User: I have two sequences and want to learn what makes one binder better than another.
Target: MNNYTKLENELQTISHFNNILSILYWDVAVNMPIGSGESRRNEIVTLTSLVYSMLKSPMLKELLSKAKEESKNLDEWQNGNIREIERKITDANCIDEQLQKKLVAATTKTELVWREARKNNDYNLFKPHLQKVLDYTKEVAKVRADVFNCGL
Starting binder: GRSSSFFSDLAFDDLRFLFFMLAAFPDPEVAERFRRFASKFDPGFFDDEGFDDDEFESAFEFLDDILND

Folding the sequences together gives this model.
């Protein structure tokens, strides 16, 4: 099995986990009552941490490097996959794992508060949690300026 | 590769989540401010395509404004 095929298999696994995350986020947004979201929040944080751990792994970086050496023997679709996983790996390695965990925890907590604030039309209850998520999101976005010169 | 779409995955998902929460808030003033902001963009503003740099800046300015009221 060549290095590209191993890389493609890892990308597929990561894609499956991201699809599962999308389902969990949808479930939180649509179905969960206030006060029962802690287990779902923990599941989201855990799976998100797993995906970032996979993207940060030395093994995946090595597979990417080896697959790029094979690039001229690959078709356009395969080279597109290489570019996609390279983007994901770069993004994950530019974001500190603890920052990513804080953002996910803050976002999930804010969803729970939003449900109560929404029920009571209490924007002031919601506002400080919204501010925290915005501050972390800005911190994540600043990584873009630093990584722009990383040679993607 | 598309550098704007590359960096938008993490921040874009977070911003989409924030906008969903604001759009679904029952306060008519909050909902109206969000609708006015969103109308400045093409109908697919919240699609999976992500944001470019100008769209990120506009989103952050809007959120700062609504949080400073």
């Amino acid at each position: 099995m060549n290095n590209y095929t191993k890389l493609e298999n890892e990308l597929q696994t990561i894609s499956h986990f991201n699809n599962i995350l999308s389902i969990l986020y949808w479930d939180v947004a649509v179905n969960m009552p206030i006060g029962s979201g802690e287990s779902r929040r923990n599941e989201i944080v855990t799976l998100t941490s797993l995906v970032y751990s996979m993207l940060k792994s030395p093994m995946l970086k090595e597979l990417l490097s080896k697959a790029k050496e094979e690039s001229k023997n690959l078709d356009e679709w395969q080279n597109g996959n290489i570019r996609e996983i390279e983007r994901k790996i770069t993004d994950a390695n530019c974001i500190d794992e603890q920052l990513q965990k804080k953002l996910v925890a803050a976002t999930t907590k804010t969803e729970l508060v939003w449900r109560e604030a929404r029920k009571n039309n209490d924007y002031n209850l919601f506002k400080p949690h919204l501010q925290k998520v915005l501050d972390y999101t800005k911190e994540v976005a600043k990584v873009r300026a630093d990584v722009f010169n990383c040679g993607l | 590769g598309r550098s704007s779409s590359f960096f938008s995955d993490l921040a874009f998902d977070d911003l989409r989540f924030l906008f969903f929460m604001l759009a679904a808030f029952p306060d008519p003033e909050v909902a109206e401010r969000f609708r006015r902001f969103a109308s400045k963009f093409d109908p697919g503003f919240f699609d999976d395509e992500g944001f470019d740099d100008d769209e990120f800046e506009s989103a952050f300015e809007f959120l700062d404004d609504i949080l400073n009221d």
What is this target, and where does the binder sit on it?

Reply: The target is YpwA, a putative metalloprotease from Rickettsia, and the sequence may be one domain of it. Nothing here was measured: structures and binding outcomes alike are computer predictions. The site is mostly helical. It offers greasy and aromatic residues such as W26, W114, Y123, F126, L130 and L134, interspersed with basic ones such as R40, R118, K127 and K138. The binder is a 69-residue minibinder with three helices. In the starting model, its helix 1 and the loop after it supply most of the contacts, with F25 against the target's W114, Y123 and F126. Helix 3 adds F60 and L67, plus a salt bridge from D64 to the target's K138.

User: Take the mutant with D to S at position 14, A to I at position 38 and L to I at position 67. Would it be a stronger or a weaker candidate for binding the target?

Reply: Stronger, by a large predicted margin, so all three mutations are carried into the parent sequence. In helix 1, D14 packs on the target's L103 and T137; S14 keeps T137, adds a hydrogen bond to it and loses L103. In helix 2, A38 has no steady contact, while I38 packs on W26, A29 and V30. In helix 3, I67 keeps L130, Q131, L134 and a backbone hydrogen bond to K127, losing only its packing on K127. One plausible gain is removing a charge beside the uncharged L103 and T137, but the mutations came together and can't be credited separately.

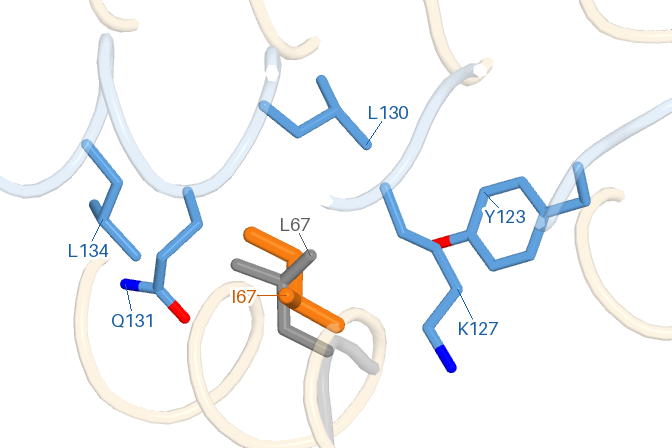
L to I at position 67, with the old side chain in gray, the new one in orange and the target's Y123, K127, L130, Q131 and L134 in blue. Here and below, any dashes link polar atoms that lie close in one sampled model; the description keeps to bonds found in a majority of the models.

User: Now D to N at position 9, D to Q at position 53 and F to I at position 60. Does the binder attach to the target better than before?

Reply: No, it is predicted to attach far less well, and the parent sequence stays. F60, in helix 3, packs on the target's L134, T137, K138 and A141; I60 reaches only L134 and K138. N9, in the loop before helix 1, gains hydrogen bonds to Y52 (through its backbone) and D91, and Q53 just grazes C150 and L152. The binder also shifts, costing F20 its contacts with Y25 and R40. Isoleucine probably covers less of this surface than the aromatic ring did, though the mutant doesn't isolate that change.

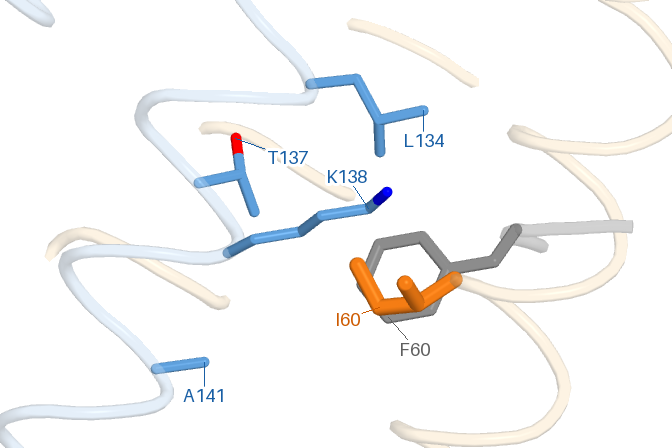
F to I at position 60, near the target's L134, T137, K138 and A141.

User: Are L to F at position 10, L to V at position 15 and D to N at position 48 tolerated without loss of affinity?

Reply: No, a large loss of affinity is predicted, and the parent sequence stays. The model can't place this mutant reliably, so its new contacts can't be read. In the parent, L10 packs on the target's I95, Q100, L103 and V140, and L15 on T137, both from helix 1. D48, in the loop before helix 3, touches N18 and makes a backbone hydrogen bond to S22. The bulkier ring at position 10 may crowd its pocket, but that is only an inference.

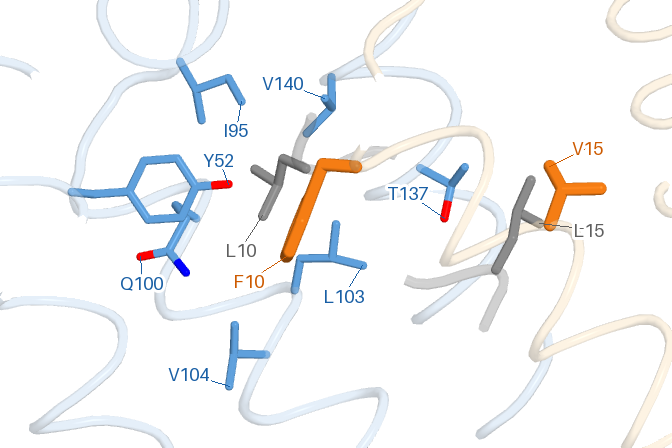
L to F at position 10 and L to V at position 15, near the target's I95, Q100, L103, T137 and V140.

User: What about F to M at position 34, P to L at position 43 and I back to L at position 67? Is that a stronger or a weaker candidate?

Reply: Weaker, by a plain predicted margin, so the parent sequence stays. In helix 2, F34 packs on the target's A29, and M34 has no steady contact. In the loop that follows, P43 packs on W26, and L43 loses it. L67 keeps every contact I67 had. The binder shifts too: L18 and L22 gain L130, while F20 loses R40 and R41. The lost packing on W26 may matter, but the mutant can't prove it.

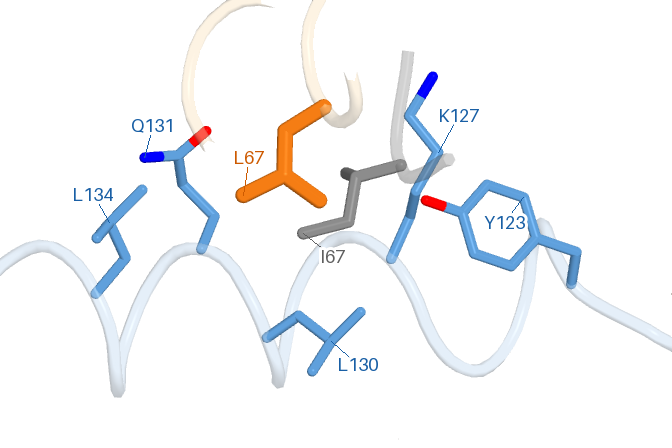
I to L at position 67, near the target's Y123, K127, L130, Q131 and L134.

User: With F to V at position 34, I to A at position 38 and D to G at position 48, does the binder attach better than the parent?

Reply: No, about as well as before, by prediction, so the parent sequence stays. That is striking, because all three positions give up contacts. V34 loses A29, A38 only grazes A29 and V30, and G48 loses both N18 and the backbone hydrogen bond to S22. Elsewhere, the binder's S5 gains packing and a backbone hydrogen bond at the target's A145, and F6 gains A141. Those gains may offset the losses.

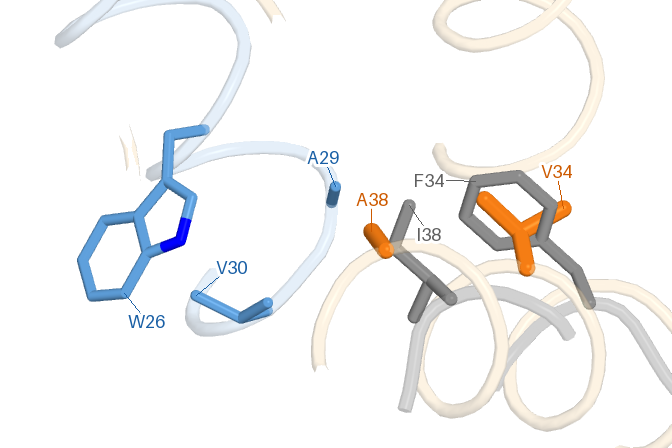
I to A at position 38 and F to V at position 34, near the target's W26, A29 and V30.

User: Is the mutant with R to N at position 16, I to V at position 38 and D to E at position 64 tolerated without loss of affinity?

Reply: No, affinity is predicted to fall a long way, and the parent sequence stays. R16, in helix 1, packs on the target's Y25, which N16 merely brushes. V38 loses W26, A29 and V30. E64, in helix 3, keeps the salt bridge to K138 and adds a hydrogen bond to Q131, but now lies close to the target's D135. Two negative charges repel, which may offset what E64 gains, though the other losses could count as much.

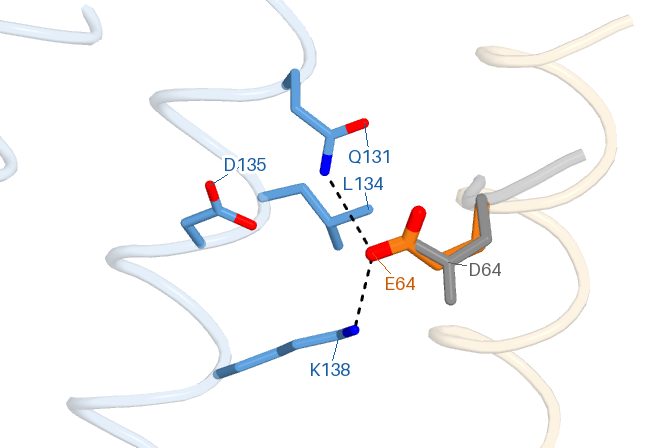
D to E at position 64, near the target's Q131, L134, D135 and K138.

User: Next, S to W at position 3, D to Y at position 64 and I to V at position 66. Stronger or weaker?

Reply: Weaker, and by a large predicted margin; the parent sequence stays. No dependable arrangement of the complex emerges, so only the old contacts can be described. S3, near the start of the chain, has no steady contact. In helix 3, D64 forms a salt bridge with the target's K138, and I66 makes a backbone hydrogen bond to Y123. Tyrosine has no negative charge to pair with K138, which is one likely cost.

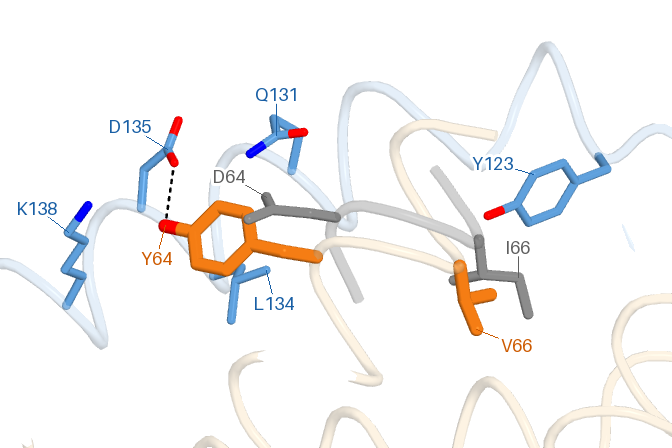
D to Y at position 64 and I to V at position 66, near the target's Y123, Q131, L134, D135 and K138.

User: After F to L at position 6, F to A at position 25 and F to W at position 60, does the binder attach better than before?

Reply: No, far less well, according to the predictions, and the parent sequence stays. Again the model gives no reliable placement. F6 has no steady contact in the parent. F25, in the loop after helix 1, packs on the target's A117, R118, D122, Y123 and F126, and F60 packs on L134, T137, K138 and A141. Alanine is too small to replace F25's broad aromatic contact, a probable reason, although the change at position 60 may contribute.

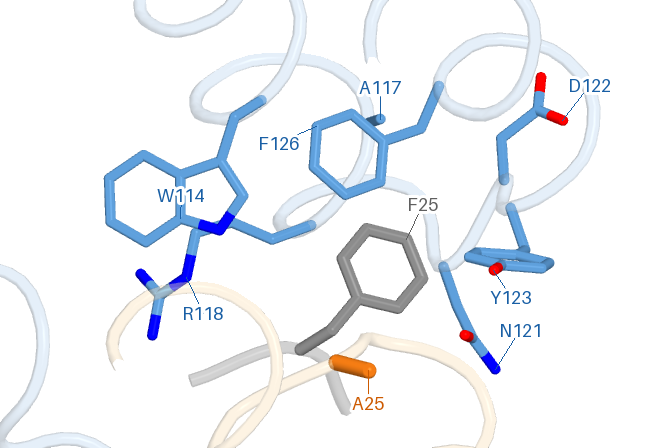
F to A at position 25, near the target's W114, A117, R118, D122, Y123 and F126.

User: Are L to S at position 10, F to I at position 20 and I to L at position 38 tolerated?

Reply: No, a large loss of affinity is predicted, and the parent sequence stays. F20, in helix 1, packs on the target's Y25, V28, R40, R41, I44 and W114; I20 packs only on A29. S10 just grazes Q100, L103 and V140, and L38 has no steady contact. Small, polar serine is a poor stand-in for leucine on a greasy surface, and the loss at position 20 is larger still. Together they plausibly account for the fall.

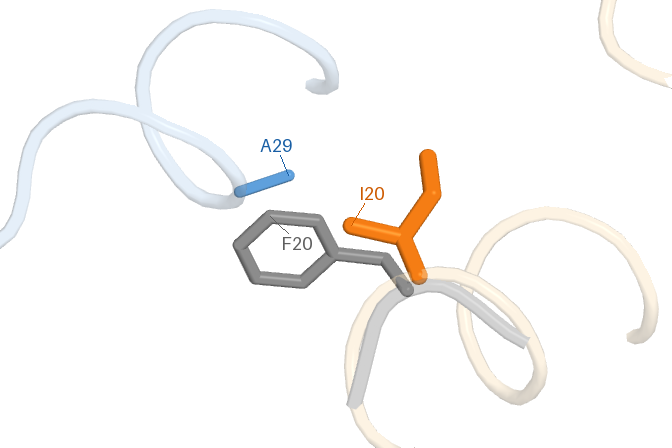
F to I at position 20, near the target's A29.

User: How about M to Y at position 21, P to Y at position 26 and I to V at position 38: a stronger candidate, or a weaker one?

Reply: Weaker, by a large predicted margin, so the parent sequence stays. The complex can't be modelled with confidence. In the parent, M21, in helix 1, packs on the target's T110, W114 and F126 and makes a backbone hydrogen bond to W114. P26, in the next loop, packs on R118 and N121, and I38 on W26, A29 and V30. Two bulky tyrosines may not fit where M21 and P26 sit, but the model can't confirm it.

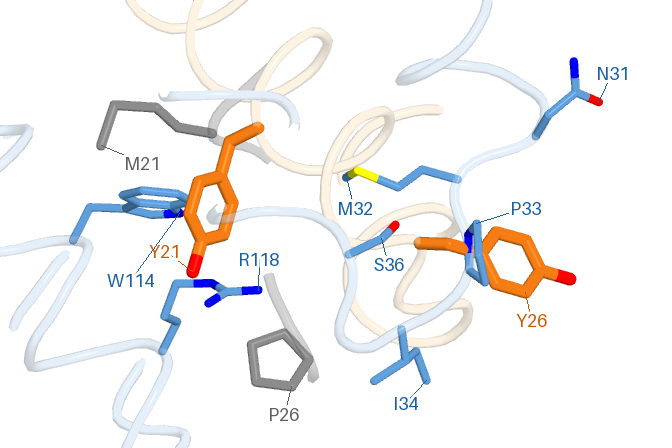
M to Y at position 21 and P to Y at position 26, with the target's M32, P33, I34, W114 and R118 among the residues drawn.

User: With R to H at position 2, F to I at position 41 and F to Y at position 46, does the binder attach better?

Reply: No, it is predicted to attach less well, by a plain margin, and the parent sequence stays. Position 2 has no steady contact either way, and F41 only brushes the target's W26 before I41 loses it. F46, in the loop before helix 3, packs on Y25, W26 and A29 and makes a backbone hydrogen bond to S22; Y46 keeps none of this. Tyrosine's added polar group may suit that greasy patch poorly.

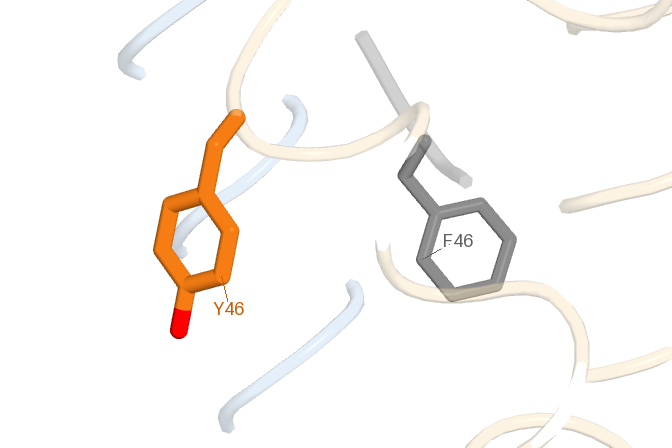
F to Y at position 46, with no target residue close enough to be drawn.

User: Is the mutant with R to P at position 16, F to W at position 45 and F to I at position 46 tolerated without loss of affinity?

Reply: No, affinity is predicted to drop sharply, and the parent sequence stays. P16 still packs on the target's Y25, but I46 loses S22, Y25, W26 and A29, and W45 loses F45's faint touch on W26. The binder shifts, and L10 lets go of Q100, L103 and V140. Proline fits badly inside a helix, so P16 may disturb helix 1 despite keeping its own contact.

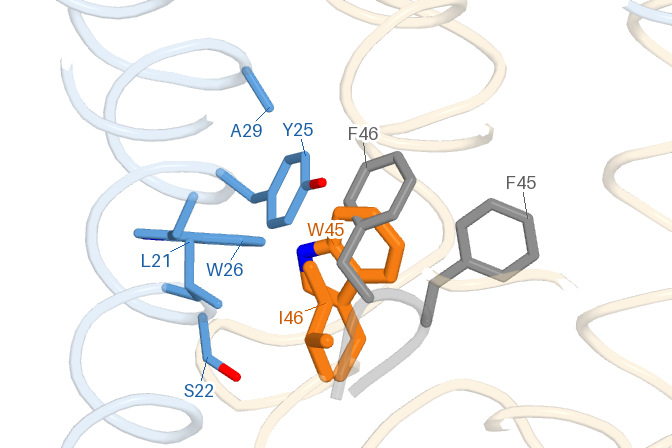
F to I at position 46 and F to W at position 45, near the target's L21, S22, Y25, W26 and A29.

User: Consider A to F at position 11, A to E at position 24 and D to E at position 47. Stronger or weaker?

Reply: Weaker, by a large predicted margin, and the parent sequence stays. The local contacts would suggest otherwise. In helix 1, F11 packs on the target's T137, V140, A141 and R144, where A11 touched only A141. E24 keeps W114 and the backbone hydrogen bond to R118, and adds a salt bridge to R118. E47 loses a faint touch on S22, L15 loses T137 and F20 loses Y25. These contacts don't explain so large a fall.

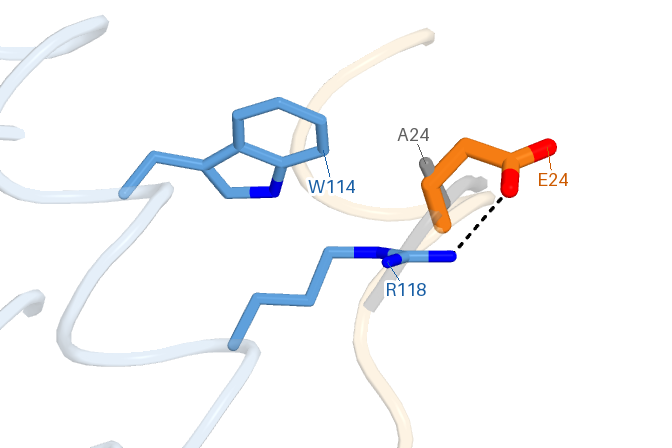
A to E at position 24, near the target's W114 and R118.

User: With R to S at position 2, D to N at position 9 and D to Q at position 53, does the binder attach better than before?

Reply: Yes, better by a plain predicted margin, so these three mutations join the parent sequence. S2 brushes the target's K88, N9 packs on R144, and Q53 has no steady contact. In helix 1, F17 gains T110 and V133 and L18 gains L130, while M21 loses T110 and its backbone hydrogen bond to W114. I67 also loses its backbone hydrogen bond to K127. The contacts don't single out a cause. N9 and Q53 appeared earlier alongside I60 in a much weaker mutant, so the company they keep matters.

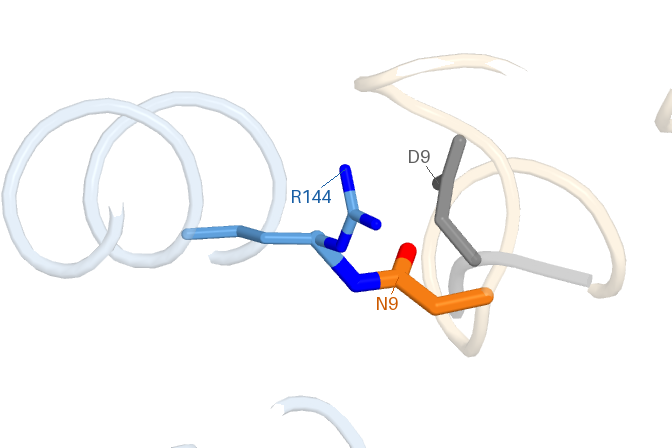
D to N at position 9, near the target's R144.

User: Starting from that new parent, are S to E at position 4, A to F at position 23 and E to T at position 49 tolerated?

Reply: No, a large loss of affinity is predicted, and the parent sequence stays. The mutant's placement is too uncertain to read. In the parent, S4 only grazes the target's K88, A23, in helix 1, packs on V28, and E49 has no steady contact. Phenylalanine is far larger than alanine and may not fit against V28, though the other two mutations can't be ruled out.

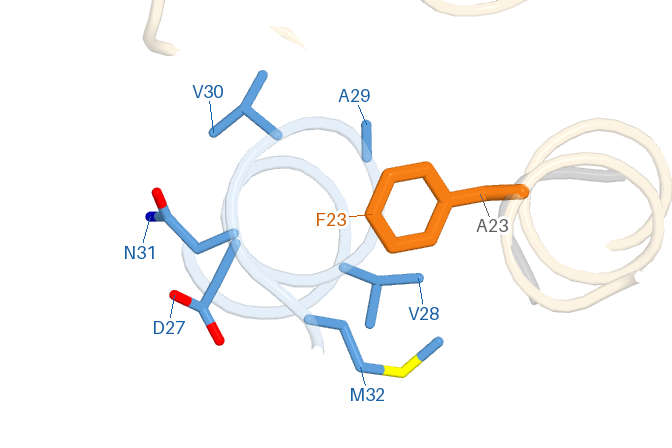
A to F at position 23, with the target's V28, A29, V30, N31 and M32 among the residues drawn.

User: And A to L at position 24, F to I at position 25 and F to N at position 46: would that be stronger or weaker?

Reply: Weaker, by a large predicted margin, so the parent sequence stays. No confident model of the complex results. In the parent, A24 packs on the target's W114 and makes a backbone hydrogen bond to R118. F25 packs on A117, R118, N121, D122, Y123 and F126, and F46 on S22, Y25, W26 and A29. Two aromatic side chains disappear at once, and that is the likeliest cost.

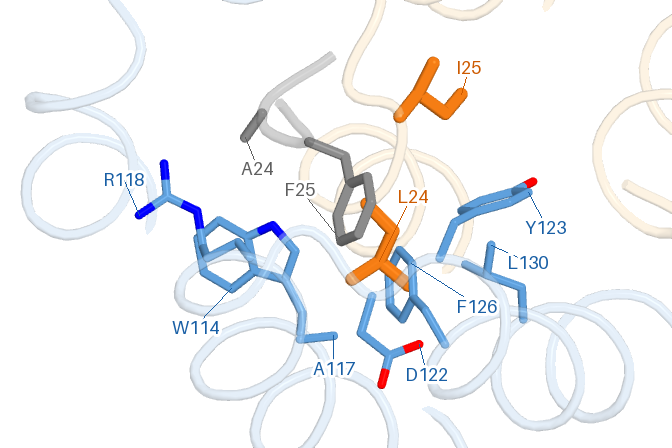
F to I at position 25 and A to L at position 24, near the target's W114, A117, R118, Y123, F126 and L130.

User: Which sequence is the best overall?

Reply: The current parent, which carries S2, N9, S14, I38, Q53 and I67, and is predicted to be far better than the start.
Best design: GSSSSFFSNLAFDSLRFLFFMLAAFPDPEVAERFRRFISKFDPGFFDDEGFDQDEFESAFEFLDDIIND

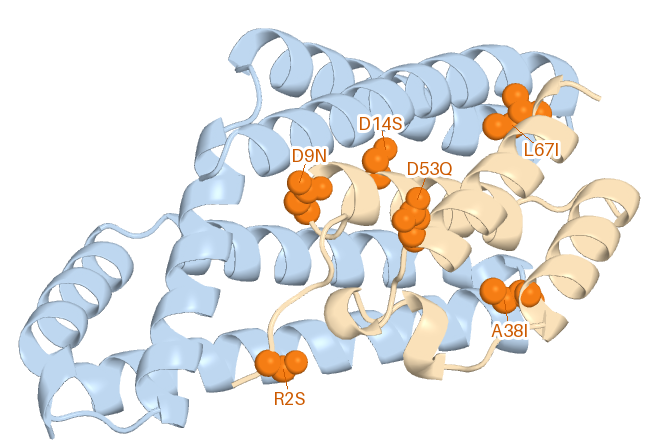
The whole complex, with the target in pale blue, the binder in pale orange and the side chains that differ from the start as orange spheres.

User: So what does this target want from a binder?

Reply: The predictions favor a greasy, largely aromatic face built on helix 1. F20 covers the target's Y25, R40, R41, I44 and W114, and F25 covers R118, Y123 and F126. F46 adds Y25 and W26, and F60 adds L134 through A141. Every replacement tried at these four positions came in a weaker mutant, always with other mutations, so keeping phenylalanine there is well supported but not proven. L10 looks best left as leucine, since both phenylalanine and serine accompanied large losses.

A23 and A24 favor staying small: phenylalanine at 23, and glutamate or leucine at 24, all came with large losses. At position 64, a short acid to pair with K138 is favored; glutamate and tyrosine both arrived in much weaker mutants. Serine at 14, touching T137, came in with a large gain, though not alone.

Other positions look more forgiving. Losing contacts at 34, 38 and 48 together left the prediction about level, so I38 is helpful at most. What to avoid is shrinking the key aromatics, putting proline in helix 1, or trusting one added contact: the extra salt bridge at position 24 came with a much weaker prediction.